User: The target is catechol 2,3-dioxygenase from an unclassified Variovorax: MSTLKLNRPLRLSHGTLSCRDLAASRRFYEEFLGLDCVEHVAGRAMMIRLGGYWTVVCLPSPREQKLDVHNHWGLDLESRAAVDIARALALQHQEDYGIRRVLPARELHGDYGFYLEDRDGNWWEFQCLGGRDYDDIFRAGDQVRAPEGPRP
The starting minibinder is: MSVAERDAAHARALLRRFPNDVELLEVFVRYFGESELTREYLAEARARITDPGDPLAAVVRRYFASR

Here is the predicted structure of the unmutated complex.
């Protein structure tokens, strides 16, 4: 039986992020990240995507923002080598794109990736999924927690 | 073409574009060091490098010393 759902959206279609300089950020999104950009509202909004319907809407704002790595956009790469290539490129071109931080690559439960903080404090994850992909995860459903022990 | 073959070709194309990128050369050797493509590239780099203080020289020397 399905869980009760009060609304019936067609899809989860988009998110938003802020940047301070549309042109500088477009160079980063297109050249470095390899994404497609369209400035659909001149000077006020730009859409970012790669290959699918889902999009991120980039909105210019002069305000400095403080985000942490938990607020990020994920990029899937085909291999561990592709992740390490991307990280080497981030280090080499850090100044060219205003990249603020390039974190170490890490293993996590079969996945391999690193985080990058861009010129505006937005976080990007470059990852290679080594375990279950998202379709596998949703097929498996909720995981059983370990038996309850002493509380923290 | 396998994932590994595509990755090696991609890394080589990037090294042609950015031939002084030491980090990228280290990654290229780490993942693809056994391939003929890599040996050919490193041999070309060895012939090109004239300054023993060049950061790339250490990577090239280590590659051929272990092979």
């Amino acid at each position: 039986m399905s869980t009760l759902k009060l609304n019936r959206p067609l899809r989860l279609s988009h998110g938003t992020l802020s940047c301070r300089d549309l042109a500088a950020s477009r160079r980063f999104y297109e050249e470095f990240l390899g994404l497609d950009c369209v400035e659909h509202v001149a000077g006020r909004a730009m859409m970012i995507r790669l290959g699918g319907y889902w999009t991120v809407v980039c909105l210019p704002s002069p305000r400095e923002q403080k985000l942490d790595v938990h607020n990020h956009w994920g990029l899937d790469l085909e291999s561990r080598a592709a992740v390490d290539i991307a990280r080497a490129l981030a280090l080499q071109h850090q100044e060219d794109y205003g990249i603020r931080r390039v974190l170490p690559a890490r293993e996590l439960h079969g996945d391999y990736g690193f985080y990058l903080e861009d010129r505006d404090g937005n976080w990007w994850e470059f990852q290679c999924l080594g375990g279950r992909d998202y379709d596998d995860i949703f097929r498996a459903g909720d995981q059983v927690r370990a038996p309850e022990g002493p509380r923290p | 073409m396998s994932v590994a073959e595509r990755d090696a070709a991609h890394a080589r194309a990037l090294l042609r574009r950015f031939p002084n990128d030491v980090e990228l050369l280290e990654v290229f050797v780490r993942y693809f060091g056994e391939s003929e493509l890599t040996r050919e590239y490193l041999a070309e780099a060895r012939a090109r490098i004239t300054d023993p203080g060049d950061p790339l020289a250490a990577v090239v020397r280590r590659y051929f010393a272990s092979r």

Reply: Every structure and binding outcome here is computed, and none is measured.

User: The first step is E23D with F32L. In binder helix 2, E23 rests against target A88 and L91, and F32 against target A81. What is the expected effect on binding?

Reply: It is expected to fall sharply. The variant has no reliable docked position. Both side chains shrink and may no longer reach their partners, but neither mutation can be blamed alone.

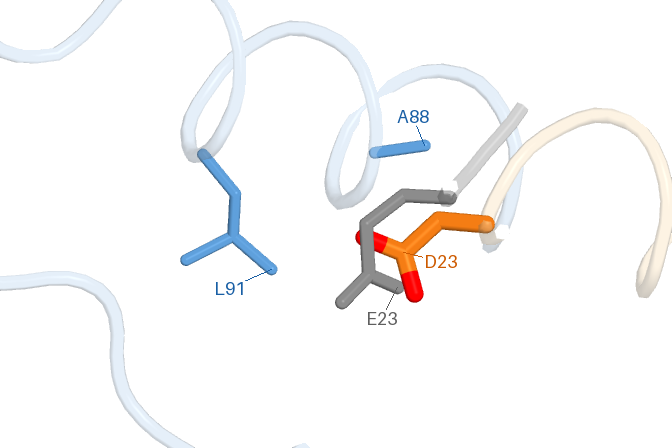
E23D beside target A88 and L91, with the old side chain gray, the new one orange and target residues blue. The close-ups each come from a single predicted structure, whose polar contacts are dashed; some don't hold up in repeat predictions, and the text doesn't count them.

User: Binder D21 touches target Q92, Y31 lies against target R80, A81 and D84, hydrogen-bonding to the last, and F32 meets target A81. Might D21V, Y31L and F32M together bind more poorly?

Reply: Yes, much poorer binding is expected. No convincing complex forms. Leucine lacks tyrosine's hydrogen-bonding hydroxyl, which may contribute.

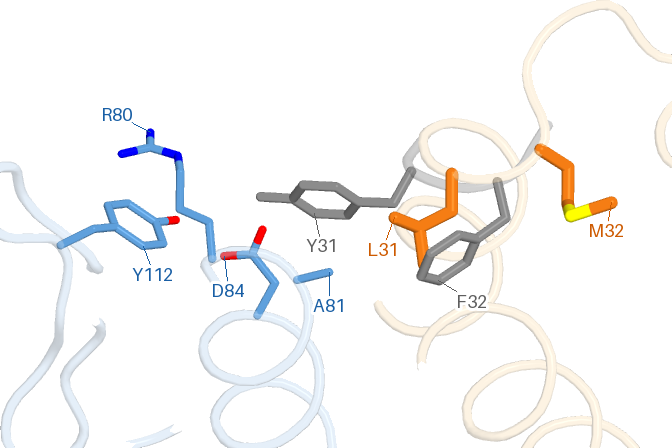
Y31L and F32M near target R80, A81, D84 and Y112.

User: Binder V3, F18 and L24 contact target E78, H93 and I85, respectively. Do V3Q, F18H and L24M make a weaker or stronger partner?

Reply: Far weaker, by prediction. Its placement is uncertain, perhaps because two hydrophobic contact residues turn polar.

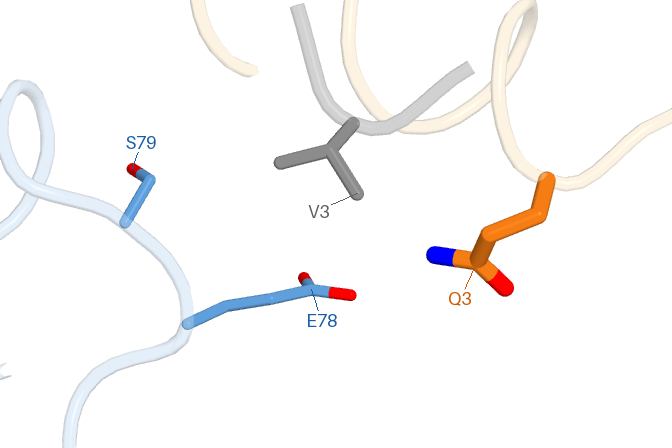
V3Q overlaid on the earlier pose, near target E78 and S79.

User: Binder H10 and A11, in helix 1, only graze target I85, while loop residue F18 meets target H93. What should H10R, A11L and F18Y do?

Reply: They are expected to enhance binding, and this variant becomes the incumbent. L11 settles against target I85, R10 brushes target I85 and L89, and Y18 contacts target Q92 and H93, hydrogen-bonding to the histidine. Binder L24 and V27 lose target I85. The added hydrophobic bulk and the hydroxyl plausibly help, though their shares are unresolved.

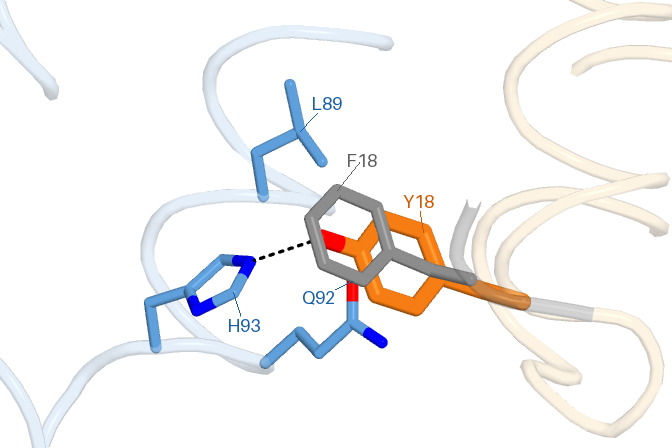
F18Y with target L89, Q92 and H93.

User: Binder L11 now sits on target I85, and E23 on target A88 and L91. Might L11F with E23S bind more poorly?

Reply: Yes, a large loss is expected, with no dependable binding mode. Phenylalanine may crowd the site, or serine may be too short.

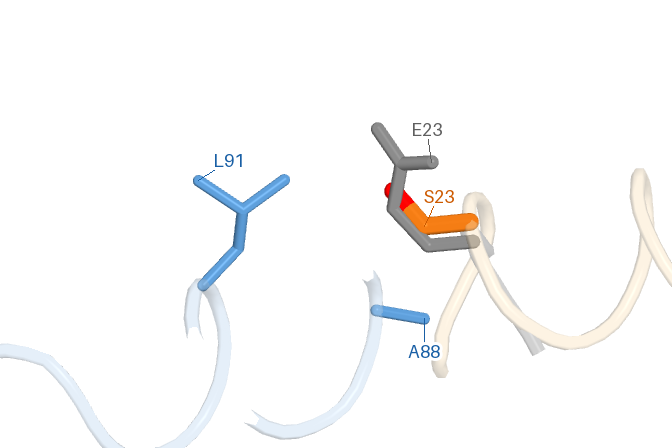
E23S beside target A88 and L91.

User: In the incumbent, loop residue D21 only skims target Q92. Is the D21S variant weaker or stronger?

Reply: Stronger, the prediction suggests, so D21S is carried forward. Serine also just skims target Q92, leaving the gain unexplained by contacts.

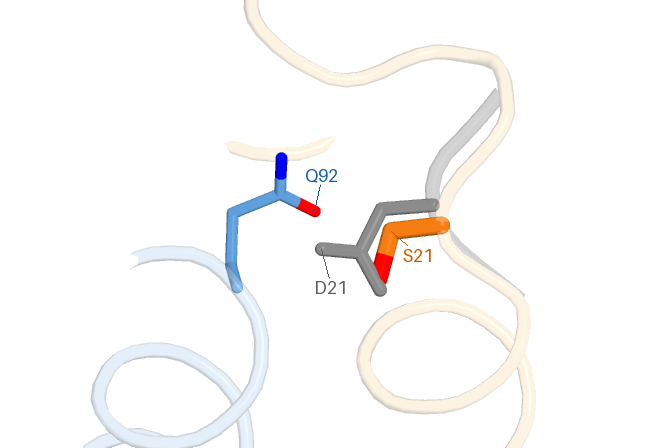
D21S beside target Q92.

User: Binder R30, in helix 2, forms a salt bridge with target D84 and a hydrogen bond with target Y112, but lies near the like charge of target R80. What is the expected effect of R30K?

Reply: It is expected to diminish binding. Lysine keeps both bonds and avoids the close like charge, so the contacts do not account for the loss.

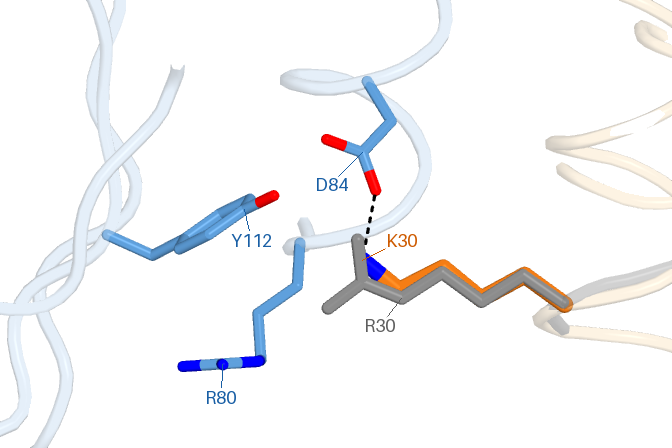
R30K among target R80, D84 and Y112.

User: Binder R6, in helix 1, makes a salt bridge with target E78. Might R6P bind more poorly?

Reply: Yes, far poorer binding is predicted. Proline makes no lasting contact. Binder V3 loses target E78 and Y31 loses its packing against target R80, although S21 gains a hydrogen bond to target Q92. The missing charge pair and proline's disruption of the helix are likely causes.

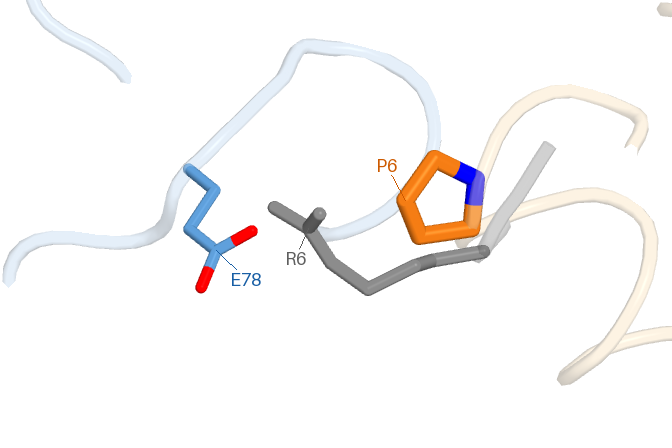
R6P beside target E78.

User: Binder V3 touches target E78, D7 hydrogen-bonds to target S79 and touches A81, and V27 meets target D84. Do V3Y, D7I and V27W give a weaker or stronger partner?

Reply: Much weaker, as modelled, with no settled arrangement. Isoleucine cannot replace aspartate's hydrogen bond, and the two large rings may not fit.

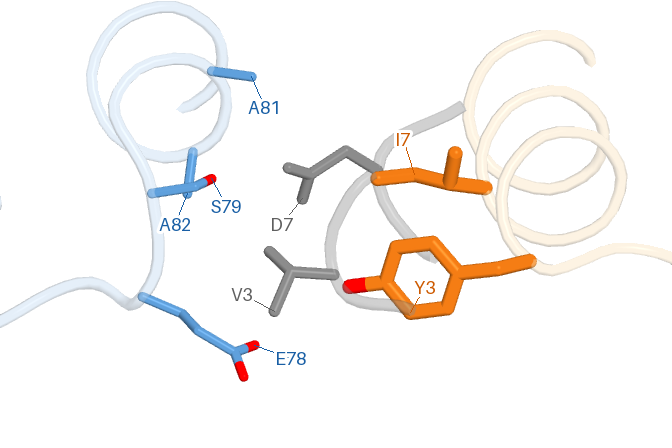
D7I and V3Y overlaid on the earlier pose, near target E78, S79, A81 and A82.

User: Binder V3 meets target E78, Y18 hydrogen-bonds to target H93, and Y31 to target D84 and the R80 backbone. What should V3L, Y18P and Y31N do?

Reply: They are expected to diminish binding greatly. The binder finds no clear position, plausibly because both tyrosines' rings and hydroxyls disappear.

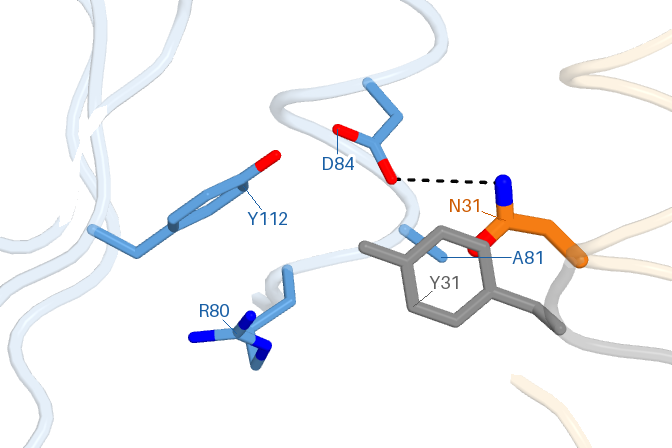
Y31N with target R80, A81, D84 and Y112.

User: Binder loop residue E34 has no stable contact with the target. Might E34R bind more poorly?

Reply: Yes, poorer binding is expected. Arginine makes no stable contact either, and binder S21 gains a hydrogen bond to target Q92. Neither observation explains the decline.

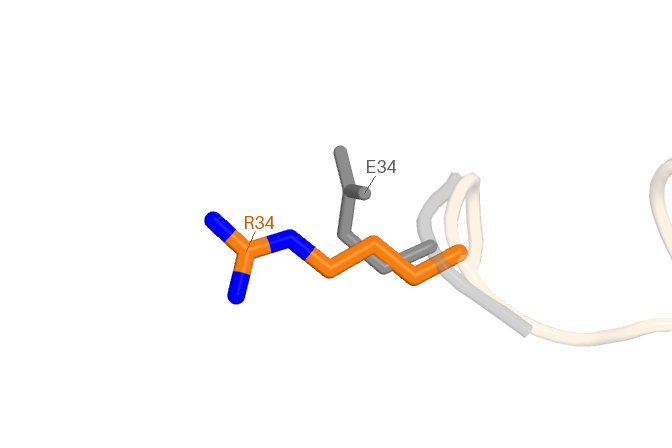
E34R, with no target residue close enough to draw.

User: Binder R6 pairs with target E78, D7 contacts target S79 and A81, and L24 now rests on target A88. Is the R6K, D7H and L24M variant weaker or stronger?

Reply: Far weaker, it appears from the prediction, and no trustworthy complex emerges. Altered reach and shape may break helix 1's polar contacts, though L24M could also matter.

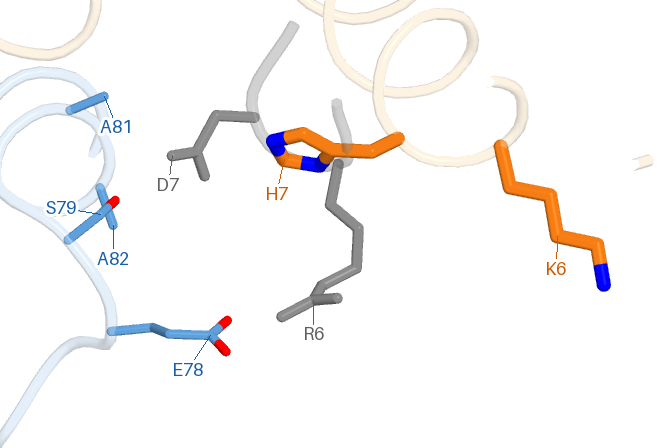
D7H and R6K overlaid on the earlier pose, near target E78, S79, A81 and A82.

User: Binder D7 and Y18 hydrogen-bond to target S79 and H93, respectively, and S21 grazes target Q92. What is expected of D7M, Y18F and S21E?

Reply: Binding is expected to drop steeply. The binder shifts, with M7 against target E78, A81 and A82, and F18 against target H93. Binder E21 touches target Q92 and hydrogen-bonds to H93. These contacts apparently cannot make up for the original hydrogen bonds.

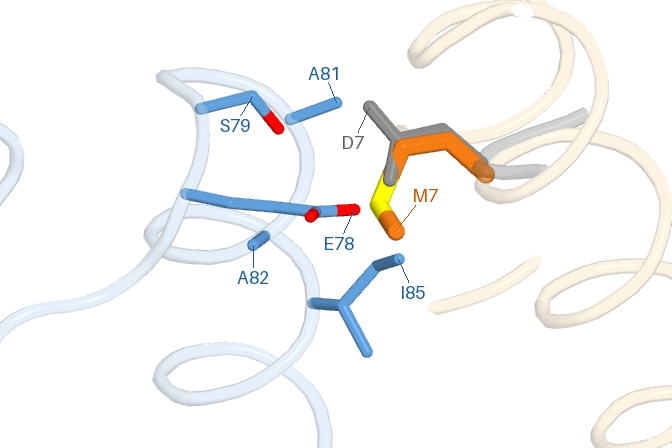
D7M among target E78, S79, A81, A82 and I85.

User: Binder Y18 contacts target Q92 and H93, E23 target A88 and L91, and V27 target D84. Might Y18F, E23N and V27A bind more poorly?

Reply: Yes, much poorer binding is predicted. N23 keeps both partners and S21 gains a hydrogen bond to target Q92, but F18 retains only packing against target H93, and A27 loses steady contact. The missing hydroxyl and valine bulk may both count.

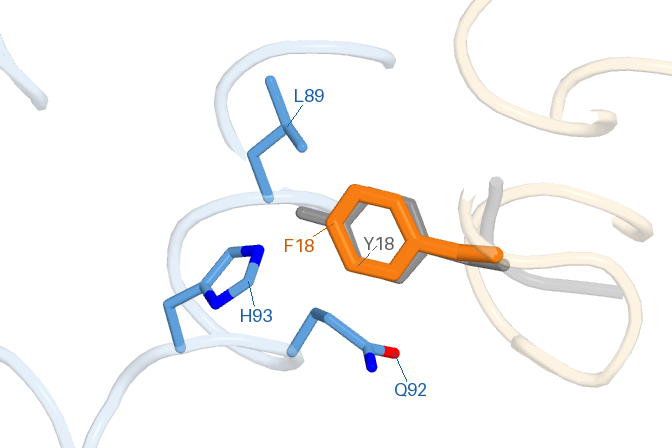
Y18F beside target L89, Q92 and H93.

User: With binder Y18 on target Q92 and H93, and V27 on target D84, does Y18M with V27E make a weaker or stronger partner?

Reply: A far weaker one is predicted, without a well-defined placement. Glutamate may repel target D84, while methionine gives up the ring and hydroxyl.

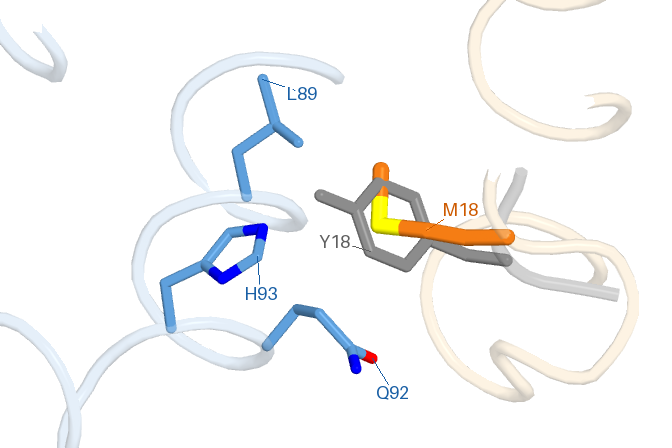
Y18M beside target L89, Q92 and H93.

User: What should Y18N alone do, replacing the tyrosine that lies against target Q92 and hydrogen-bonds to target H93?

Reply: It is expected to diminish binding. Asparagine touches and hydrogen-bonds to target Q92 but loses H93, suggesting that polarity cannot substitute for tyrosine's reach.

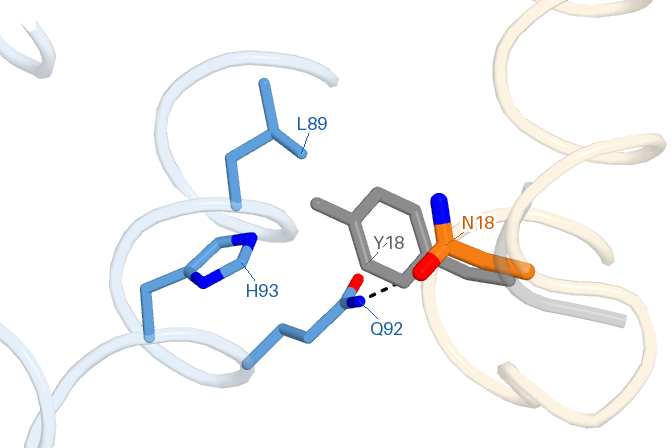
Y18N beside target L89, Q92 and H93.

User: Binder R30 bonds to target D84 and Y112 near target R80, while T38, in helix 3, has no persistent target contact. Might R30K with T38G bind more poorly?

Reply: No, it is predicted to bind better and becomes the incumbent. K30 keeps both bonds without the close like charge, and G38 makes no persistent contact. Since R30K alone fares worse, T38G makes the difference in this pairing. The effect may be indirect, as the contacts do not explain it.

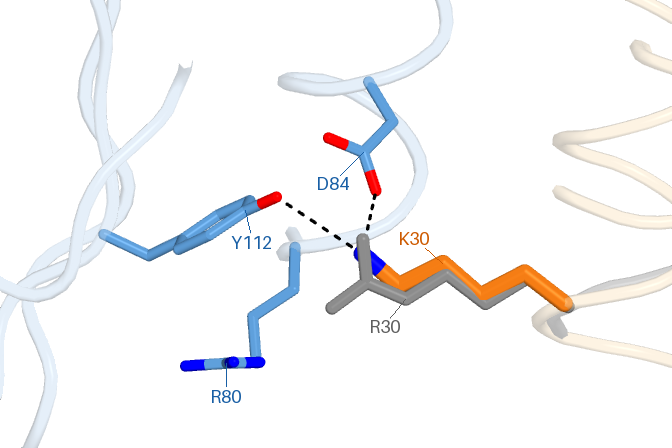
R30K among target R80, D84 and Y112.

User: Binder L14 touches target L89, Y18 now spans target L89, Q92 and H93, and L24 meets target A88. Are L14Y, Y18F and L24V together weaker or stronger?

Reply: Much weaker, by prediction. Y14 keeps target L89 and hydrogen-bonds to H93, but F18 only brushes target H93, and V24 target A88 and L89. Binder S21 gains a hydrogen bond to target Q92 and E23 regains target L91, while K30 loses its bond to target Y112. Looser packing may outweigh the gains.

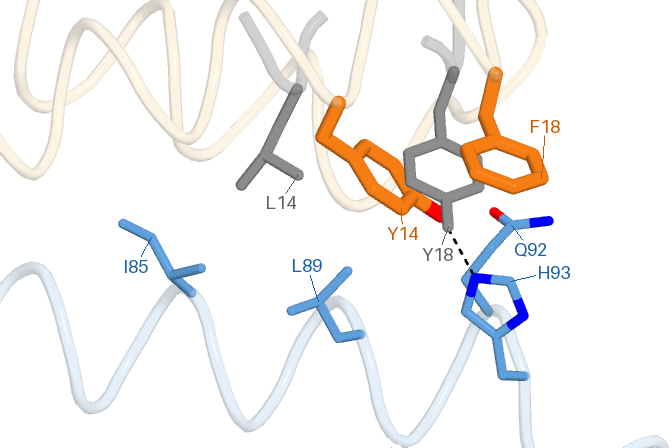
L14Y and Y18F near target I85, L89, Q92 and H93.

User: Which design is best overall, and what does this target want?

Reply: The best carries H10R, A11L, F18Y, D21S, R30K and T38G. It has a confidently modelled interface and is predicted to bind far better than the start: MSVAERDAARLRALLRRYPNSVELLEVFVKYFGESELGREYLAEARARITDPGDPLAAVVRRYFASR

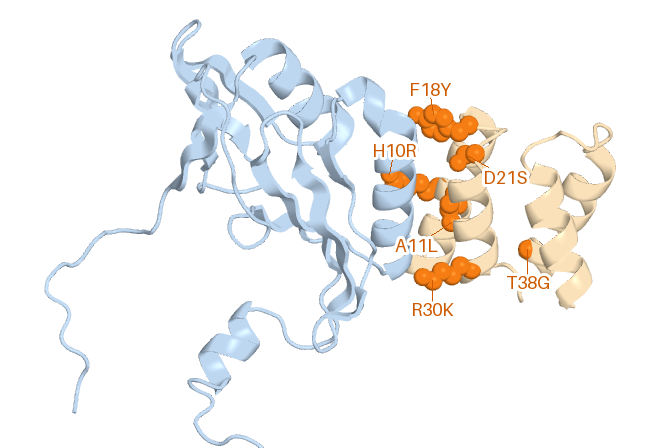
The whole final complex, with the target pale blue, the binder pale orange and side chains that differ from the start as orange spheres.

In binder helix 1, the predictions favor V3 and a positive R6 at target E78, a hydrogen-bonding D7 at target S79, and leucines 11 and 14 on hydrophobic target I85 and L89. They favor tyrosines that both pack and hydrogen-bond, Y18 at target H93 and Y31 at target R80 and D84. In helix 2, E23 and L24 cover target A88, while a compact, uncharged V27 and a positive residue 30 meet target D84. Serine is preferred to aspartate at binder position 21, and lysine at 30 is favored only alongside G38.

The predictions disfavor proline at binder position 6, asparagine at 18 and arginine at 34. They also disfavor replacing D7, E23, L24, V27 or Y31, although that evidence comes only from combined mutations.